A tryptophan on one of the target's helices stood out in the modelled site, with several binder side chains gathered around it. The target was ubiquitin thioesterase OTU from flowering plants (Mesangiospermae), and the binder was a 63-residue minibinder. All structures and outcomes here were computed, not measured, and real binding may differ.

Target sequence: MFISAGITGDGRCLFRSVVHGACLRAGRPVPKENVIQELADDLRTKVVKELIKRRTETEWFLEGDFETYVSDMRRSHVWGGEPELLMSSHVLKVPITVSMWDKRTRCIKAIAEYGHEEYGNEKPVSVLYHDYGHYDLLKTPPLT

Starting binder sequence: STKIKRKARRILIKFIKKLKKRGGVSKESVEILERYYDLLKNNDLTMDQLRRIKKELDEIEKE

The two are predicted to dock like this:
């Protein structure tokens, strides 16, 4: 079982997972960790800009004050959540699927989808959501 | 269902109830509100679908 201990203060796990998955989706080699971290920080910046651009589309489901939310999200240690996955879909123009381990059936189940209507259903970037708010990349078999 | 989808669903249901209570919306819009209410109650909608419903409710609110 793959479980990440991403609670140790980095806050980049969502953005790292998305960047890694986008590279795989594009058929590109997985970058070195320092490159992934730089790309993750860059993605965070673009996601915050997208949140601001699309404020009327997102503000209604964000926790707390919008200005405070985006100010906090700029910080590299702040954990991203589903609003940042939705914005990542728009920034990268790819569909993103969120899955979770279902204890009852002992299988991975999709629990959310972002960008599928706008960017298609083909080869979504897949992430695995954990109970503690941590995200990991969910790898799919390559297409032939 | 995720925490954000549950919150969004709750907000939309409240919004529909508010619009129906306020009145002043067209007969066609009332039918749309009732259809969305049923969808929200009976289905596990995607976040894209929830966002689309919100946009439609915002338009109805302007009536």
């Amino acid at each position: 079982m793959f479980i990440s201990a991403g609670i140790t203060g980095d806050g980049r796990c969502l953005f790292r997972s998305v960047v890694h998955g986008a590279c795989l989706r594009a058929g590109r080699p997985v970058p070195k960790e320092n490159v992934i971290q730089e790309l993750a920080d860059d993605l965070r910046t673009k996601v915050v800009k997208e949140l601001i651009k699309r404020r009327t589309e997102t503000e209604w489901f964000l926790e707390g004050d919008f200005e405070t939310y985006v100010s906090d999200m700029r910080r590299s240690h702040v954990w991203g959540g589903e609003p940042e996955l939705l914005m990542s879909s728009h920034v990268l123009k790819v569909p993103i699927t969120v899955s979770m381990w279902d204890k009852r059936t002992r299988c991975i189940k999709a629990i959310a989808e972002y960008g599928h209507e706008e960017y298609g259903n083909e080869k979504p970037v897949s992430v695995l959501y954990h109970d503690y708010g941590h995200y990991d990349l969910l790898k799919t078999p390559p297409l032939t | 269902s995720t925490k954000i989808k549950r919150k969004a669903r709750r907000i939309l249901i409240k919004f529909i109830k508010k619009l129906k209570k306020r009145g002043g919306v067209s007969k066609e819009s009332v039918e749309i509100l009732e259809r969305y209410y049923d969808l929200l109650k009976n289905n596990d909608l995607t976040m894209d679908q929830l966002r689309r419903i919100k946009k439609e409710l915002d338009e109805i609110e302007k009536e």

At the start, binder Ala8, Ile11 and Leu12 in helix 1 and Lys54 in helix 3 surrounded target Trp60. Binder Ile4 and Met47 both rested against the neighbouring target Phe61. Each design was made from the parent sequence, meaning the best one so far.

Introducing Ala8 to Glu gave a decline in predicted binding. The alanine had lain against target Trp60, and the glutamate could not be placed reliably. A longer, charged side chain probably suited the indole ring poorly.

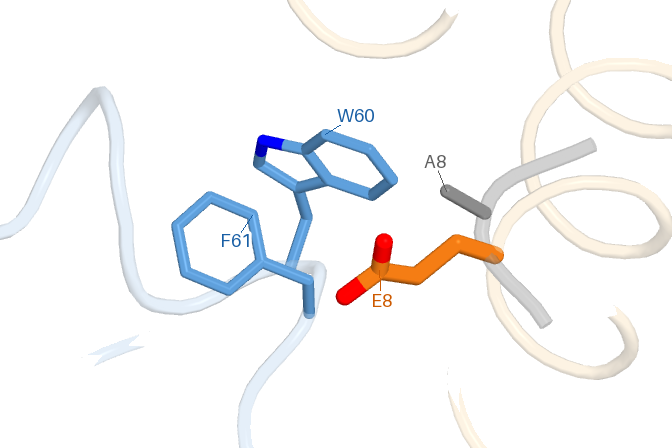
Binder Ala8 to Glu, with the old side chain in gray, the new one in orange, and target Trp60 and Phe61 in blue. The close-ups each come from a single predicted structure, whose polar contacts are dashed; some don't hold up in repeat predictions, and the text doesn't count them.

Next to the parent sequence, the Arg52 to His design was predicted to bind about equally well. The arginine, in helix 3, had formed a salt bridge with target Glu117. The histidine's position was uncertain, so the contacts could not explain the tie. Arg52 stayed.

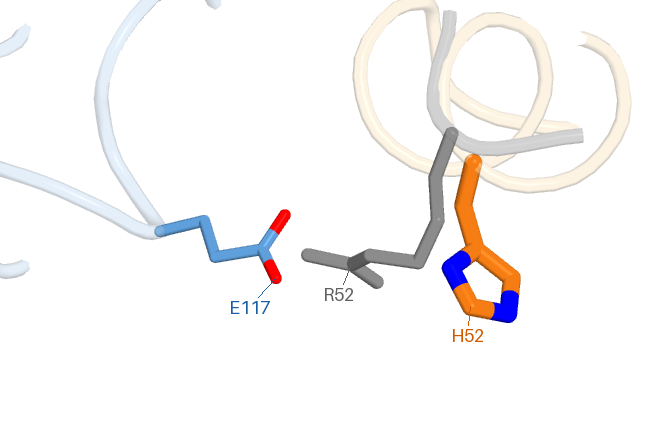
Binder Arg52 to His beside target Glu117.

The Lys7 to Arg design's modelled binding outperformed the parent sequence, and the mutation was carried forward. The lysine had hydrogen-bonded to the backbone of target Leu62 and paired with Glu63, whereas the arginine lay against Glu63. Its broad guanidinium group may have fitted this acidic loop better.

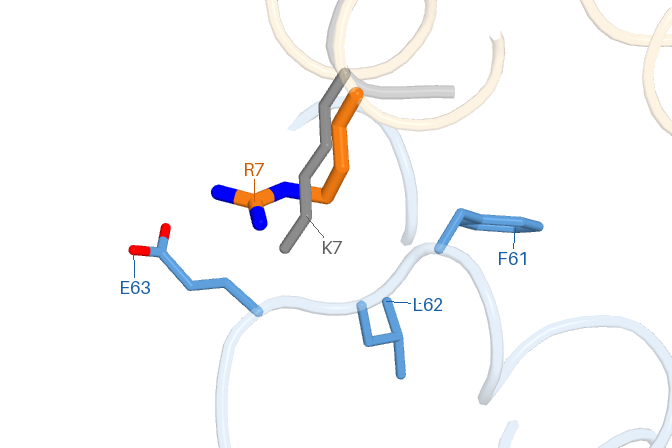
Binder Lys7 to Arg with target Phe61, Leu62 and Glu63.

The binder bearing Thr2 to Pro and Ile4 to Ser underperformed the parent sequence in the predictions. Thr2, in the opening loop, had hydrogen-bonded to target Glu82 and touched Ile111, while Ile4 had covered target Phe61, Glu82 and Pro83. Neither replacement took a dependable position. Losing the threonine's hydroxyl, the isoleucine's hydrophobic bulk, or both could have been responsible.

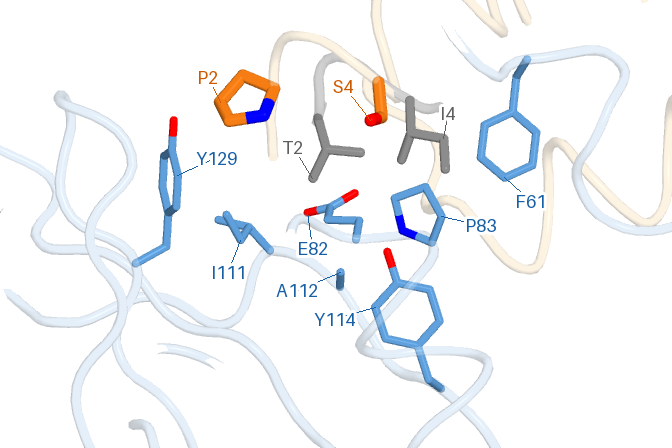
Binder Thr2 to Pro and Ile4 to Ser, with target residues including Phe61, Glu82, Pro83 and Ile111.

Introducing Asp48 to Thr in helix 3 brought no real shift in expected binding, and it was not kept. The aspartate had sat against the similarly charged target Glu117, which the threonine only grazed. Relief from repulsion may have been offset by lost packing.

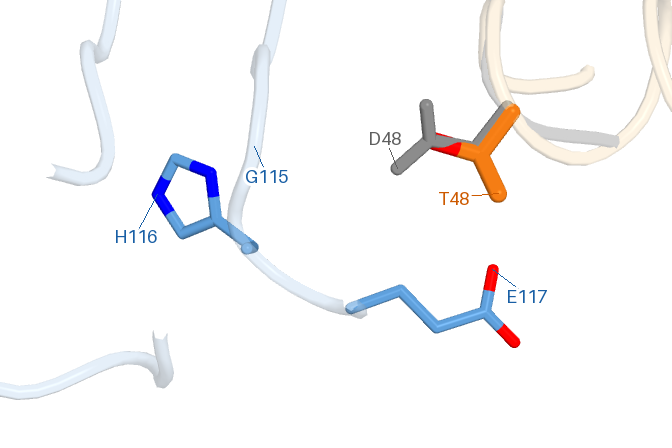
Binder Asp48 to Thr near target Gly115, His116 and Glu117.

Compared with the parent sequence, the Asp38 to Arg design was computed to bind about as well. Neither side chain at this helix 2 position held a contact with the target, which probably explained why reversing the charge mattered little. Asp38 remained.

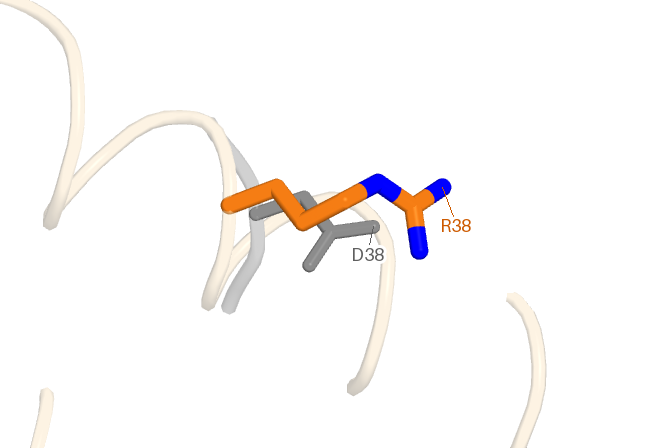
Binder Asp38 to Arg, with no target residue near enough to draw.

The Leu12 to Met design's predicted binding fell short of the parent sequence. The leucine had leaned on target Trp60, and the methionine's placement was unresolved. Both are hydrophobic, so leucine's branched, less flexible shape may have been what counted.

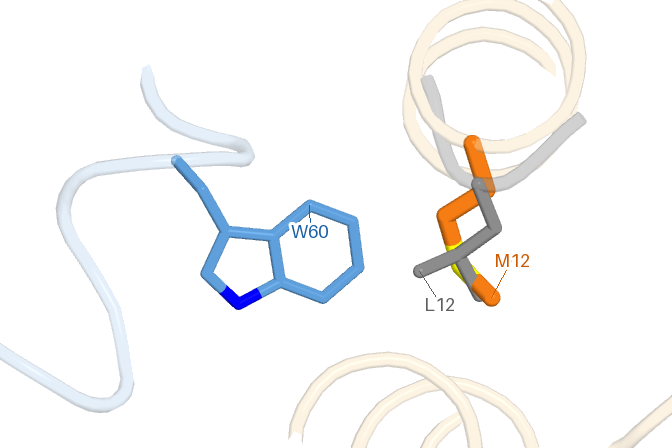
Binder Leu12 to Met beside target Trp60.

The binder bearing Ala8 to Leu underperformed the parent sequence by a wide computed margin. Alanine's contact with target Trp60 gave way to an arrangement too uncertain to read. Together with the glutamate result, this suggested that there was room for only a small side chain, whatever its polarity.

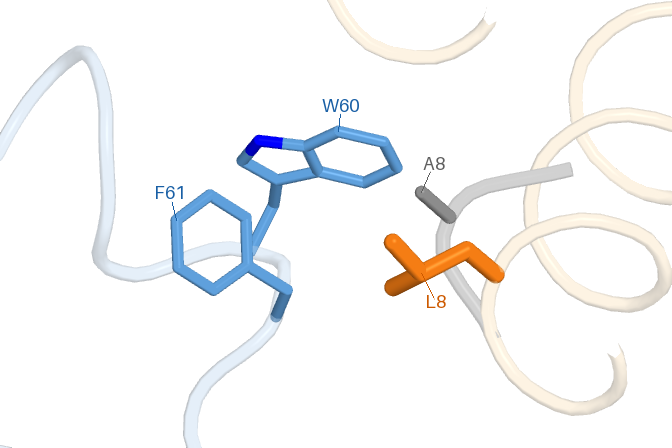
Binder Ala8 to Leu with target Trp60 and Phe61.

Introducing Leu50 to Met in helix 3 left predicted binding essentially unchanged, and the parent sequence stood. Both residues only brushed target Trp60, so the swap probably altered little at the interface.

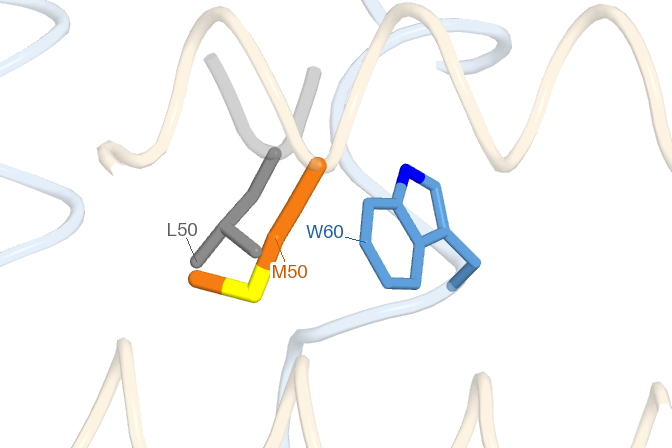
Binder Leu50 to Met near target Trp60.

Next to the parent sequence, the Arg51 to Val design was predicted to bind far better, and it became the new parent. The arginine, in helix 3, had formed a salt bridge with target Glu57 but also sat near the positive target Arg54. Valine nestled against Glu57 without that repulsion, which may have let the helix settle more favorably.

Nearby, binder Lys55 reached target Glu57. Binder Asp48 met target Tyr114, hydrogen-bonded to the Gly115 backbone and escaped the like charge of Glu117. Binder Thr2 and Ile4 lost their packing against target Ile111 and Glu82, respectively.

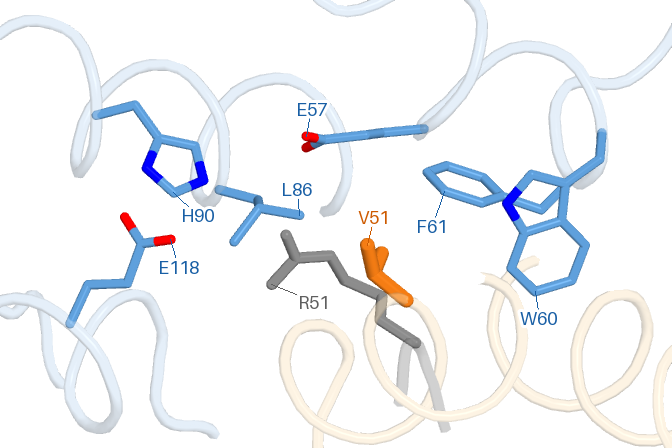
Binder Arg51 to Val, with target residues including Glu57, Trp60, Phe61, Leu86 and His90.

The Lys5 to Ala design's modelled binding paralleled the parent sequence, so Lys5 stayed. The lysine had only skimmed target Glu82, and the alanine made no lasting contact. Elsewhere, binder Ile4 regained target Glu82, binder Arg7 paired with target Glu63, and binder Asp48 hydrogen-bonded to the backbone of target His116, all without evident benefit.

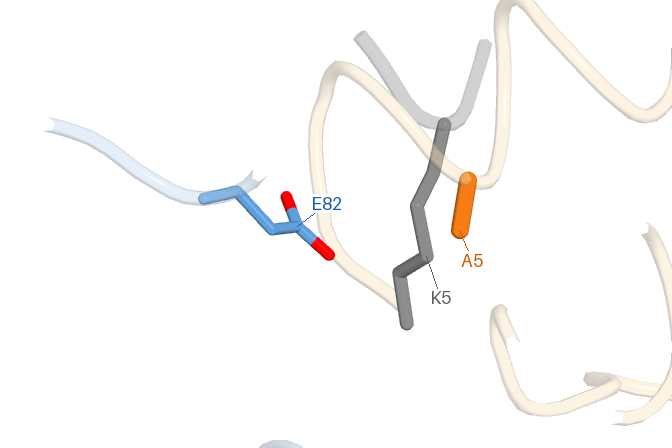
Binder Lys5 to Ala near target Glu82.

The binder bearing Gln49 to Phe and Arg52 to Ser, both in helix 3, was predicted to underperform the parent sequence. Position 49 stayed at the fringe of target Glu117, while the serine gave up the salt bridge to it. Binder Ile4 again picked up target Glu82. The lost bridge was a plausible cause, but histidine had been tolerated at 52, and the phenylalanine could also have been responsible.

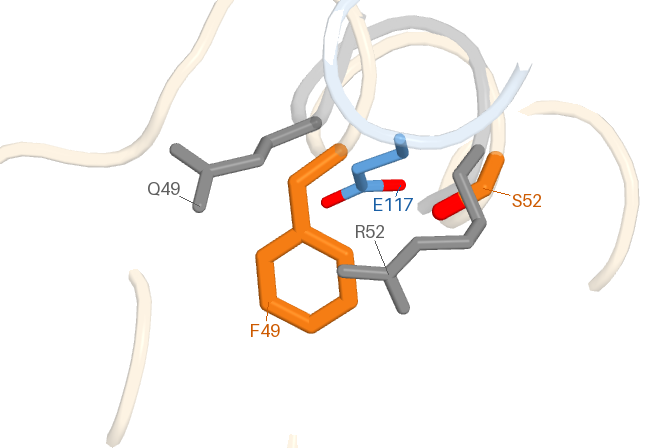
Binder Gln49 to Phe and Arg52 to Ser with target Glu117.

Introducing Ile4 to Trp and Thr46 to Tyr produced a steep decline in computed binding. The tryptophan kept target Phe61 and Pro83 and spread onto Leu62, Glu63 and Glu82. In the loop before helix 3, the tyrosine pressed on target Glu113 and His116, where threonine had hardly reached Glu113.

Binder Asp48 gained hydrogen bonds to the backbones of target His116 and Glu117, but left Tyr114 and again approached Glu117's negative charge. Despite the added contacts, either large ring may have pushed the binder out of its preferred fit.

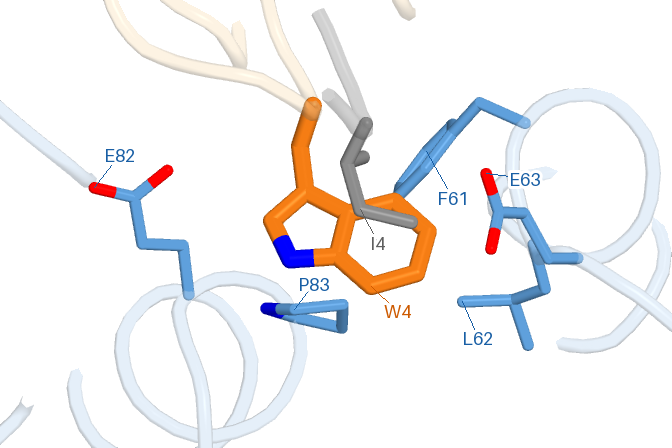
Binder Ile4 to Trp with target Phe61, Leu62, Glu63, Glu82 and Pro83.

Compared with the parent sequence, the design with Ile4 to Leu and Leu50 to Tyr was expected to bind better, and both mutations were carried forward. Leu4 retained target Phe61 and Pro83 and added Glu82, while Tyr50 stayed as marginal to target Trp60 as the leucine had been. The contacts pointed toward position 4, but neither mutation was tested alone.

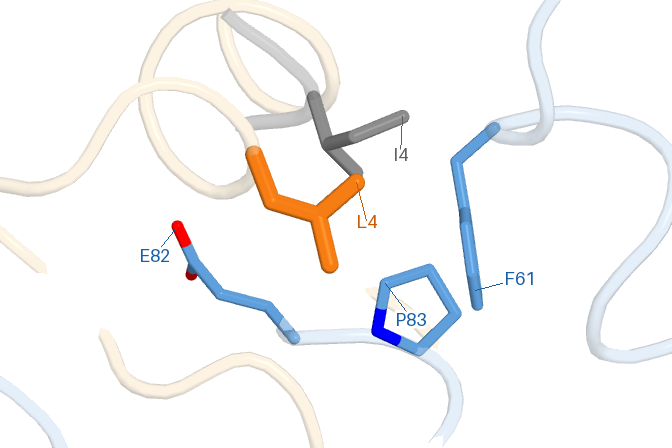
Binder Ile4 to Leu with target Phe61, Glu82 and Pro83.

The Gln49 to Lys design's predicted binding fell far below the parent sequence. Both residues made only glancing contact with target Glu117, though binder Val51 lost its packing against target Glu57. Helix 3 may have shifted, but the local contacts did not explain so large a drop.

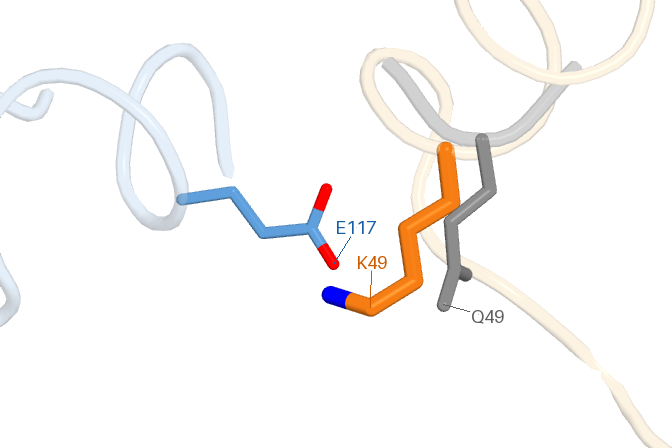
Binder Gln49 to Lys near target Glu117.

The binder bearing Leu4 to Tyr underperformed the parent sequence in the model. The tyrosine kept target Phe61, Glu82 and Pro83 and added Leu62, while binder Lys3 came against target Glu63. This patch seemed to suit a medium aliphatic side chain better than a large ring.

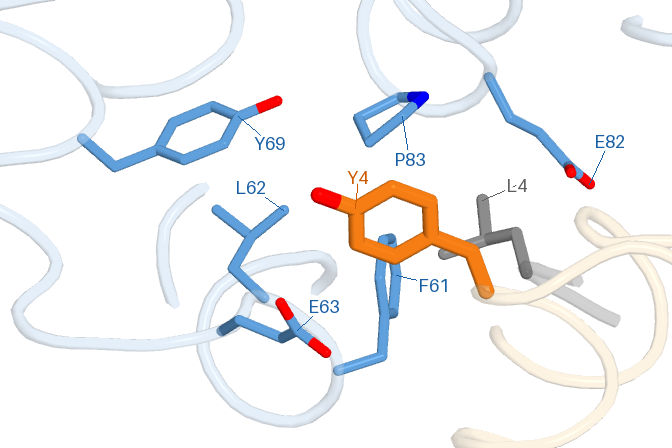
Binder Leu4 to Tyr with target Phe61, Leu62, Glu63, Tyr69, Glu82 and Pro83.

Introducing Arg7 to Ala lowered predicted binding. In this parent, the arginine had hydrogen-bonded to the backbone of target Phe61 and lain along Glu63 in a salt bridge. Alanine kept none of this, presumably lacking both the reach and the charge.

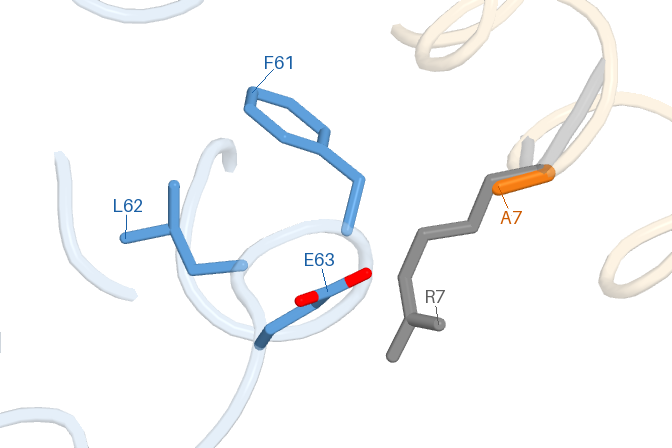
Binder Arg7 to Ala with target Phe61, Leu62 and Glu63.

The best design overall carried Ile4 to Leu, Lys7 to Arg, Leu50 to Tyr and Arg51 to Val. It was predicted to bind far better than the start, and its interface was modelled with confidence.

Final binder sequence: STKLKRRARRILIKFIKKLKKRGGVSKESVEILERYYDLLKNNDLTMDQYVRIKKELDEIEKE

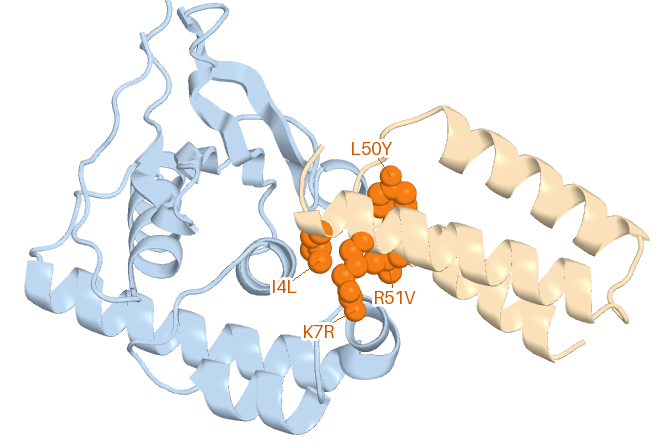
The whole final complex, with the target in pale blue, the binder in pale orange and the side chains that differ from the start as orange spheres.

The predictions favored a close fit around target Trp60, with a small alanine at binder position 8 and leucine at 12. Binder Ile11 and Lys54 also lined that ring, and Met47 lay on target Phe61 and Tyr114, though these three were never varied. Position 4 did best with a medium aliphatic residue against target Phe61, Glu82 and Pro83, and position 7 with arginine beside target Glu63. On helix 3, compact, uncharged valine at 51 gave the clearest predicted gain, accompanied by salt bridges from binder Arg52 to target Glu117 and binder Lys55 to target Glu57.

The predictions disfavored larger residues at 8, methionine at 12, large aromatics at 4, alanine at 7, lysine at 49, and arginine at 51 near target Arg54. Matching the size and charge of each patch appeared to matter more than adding contacts.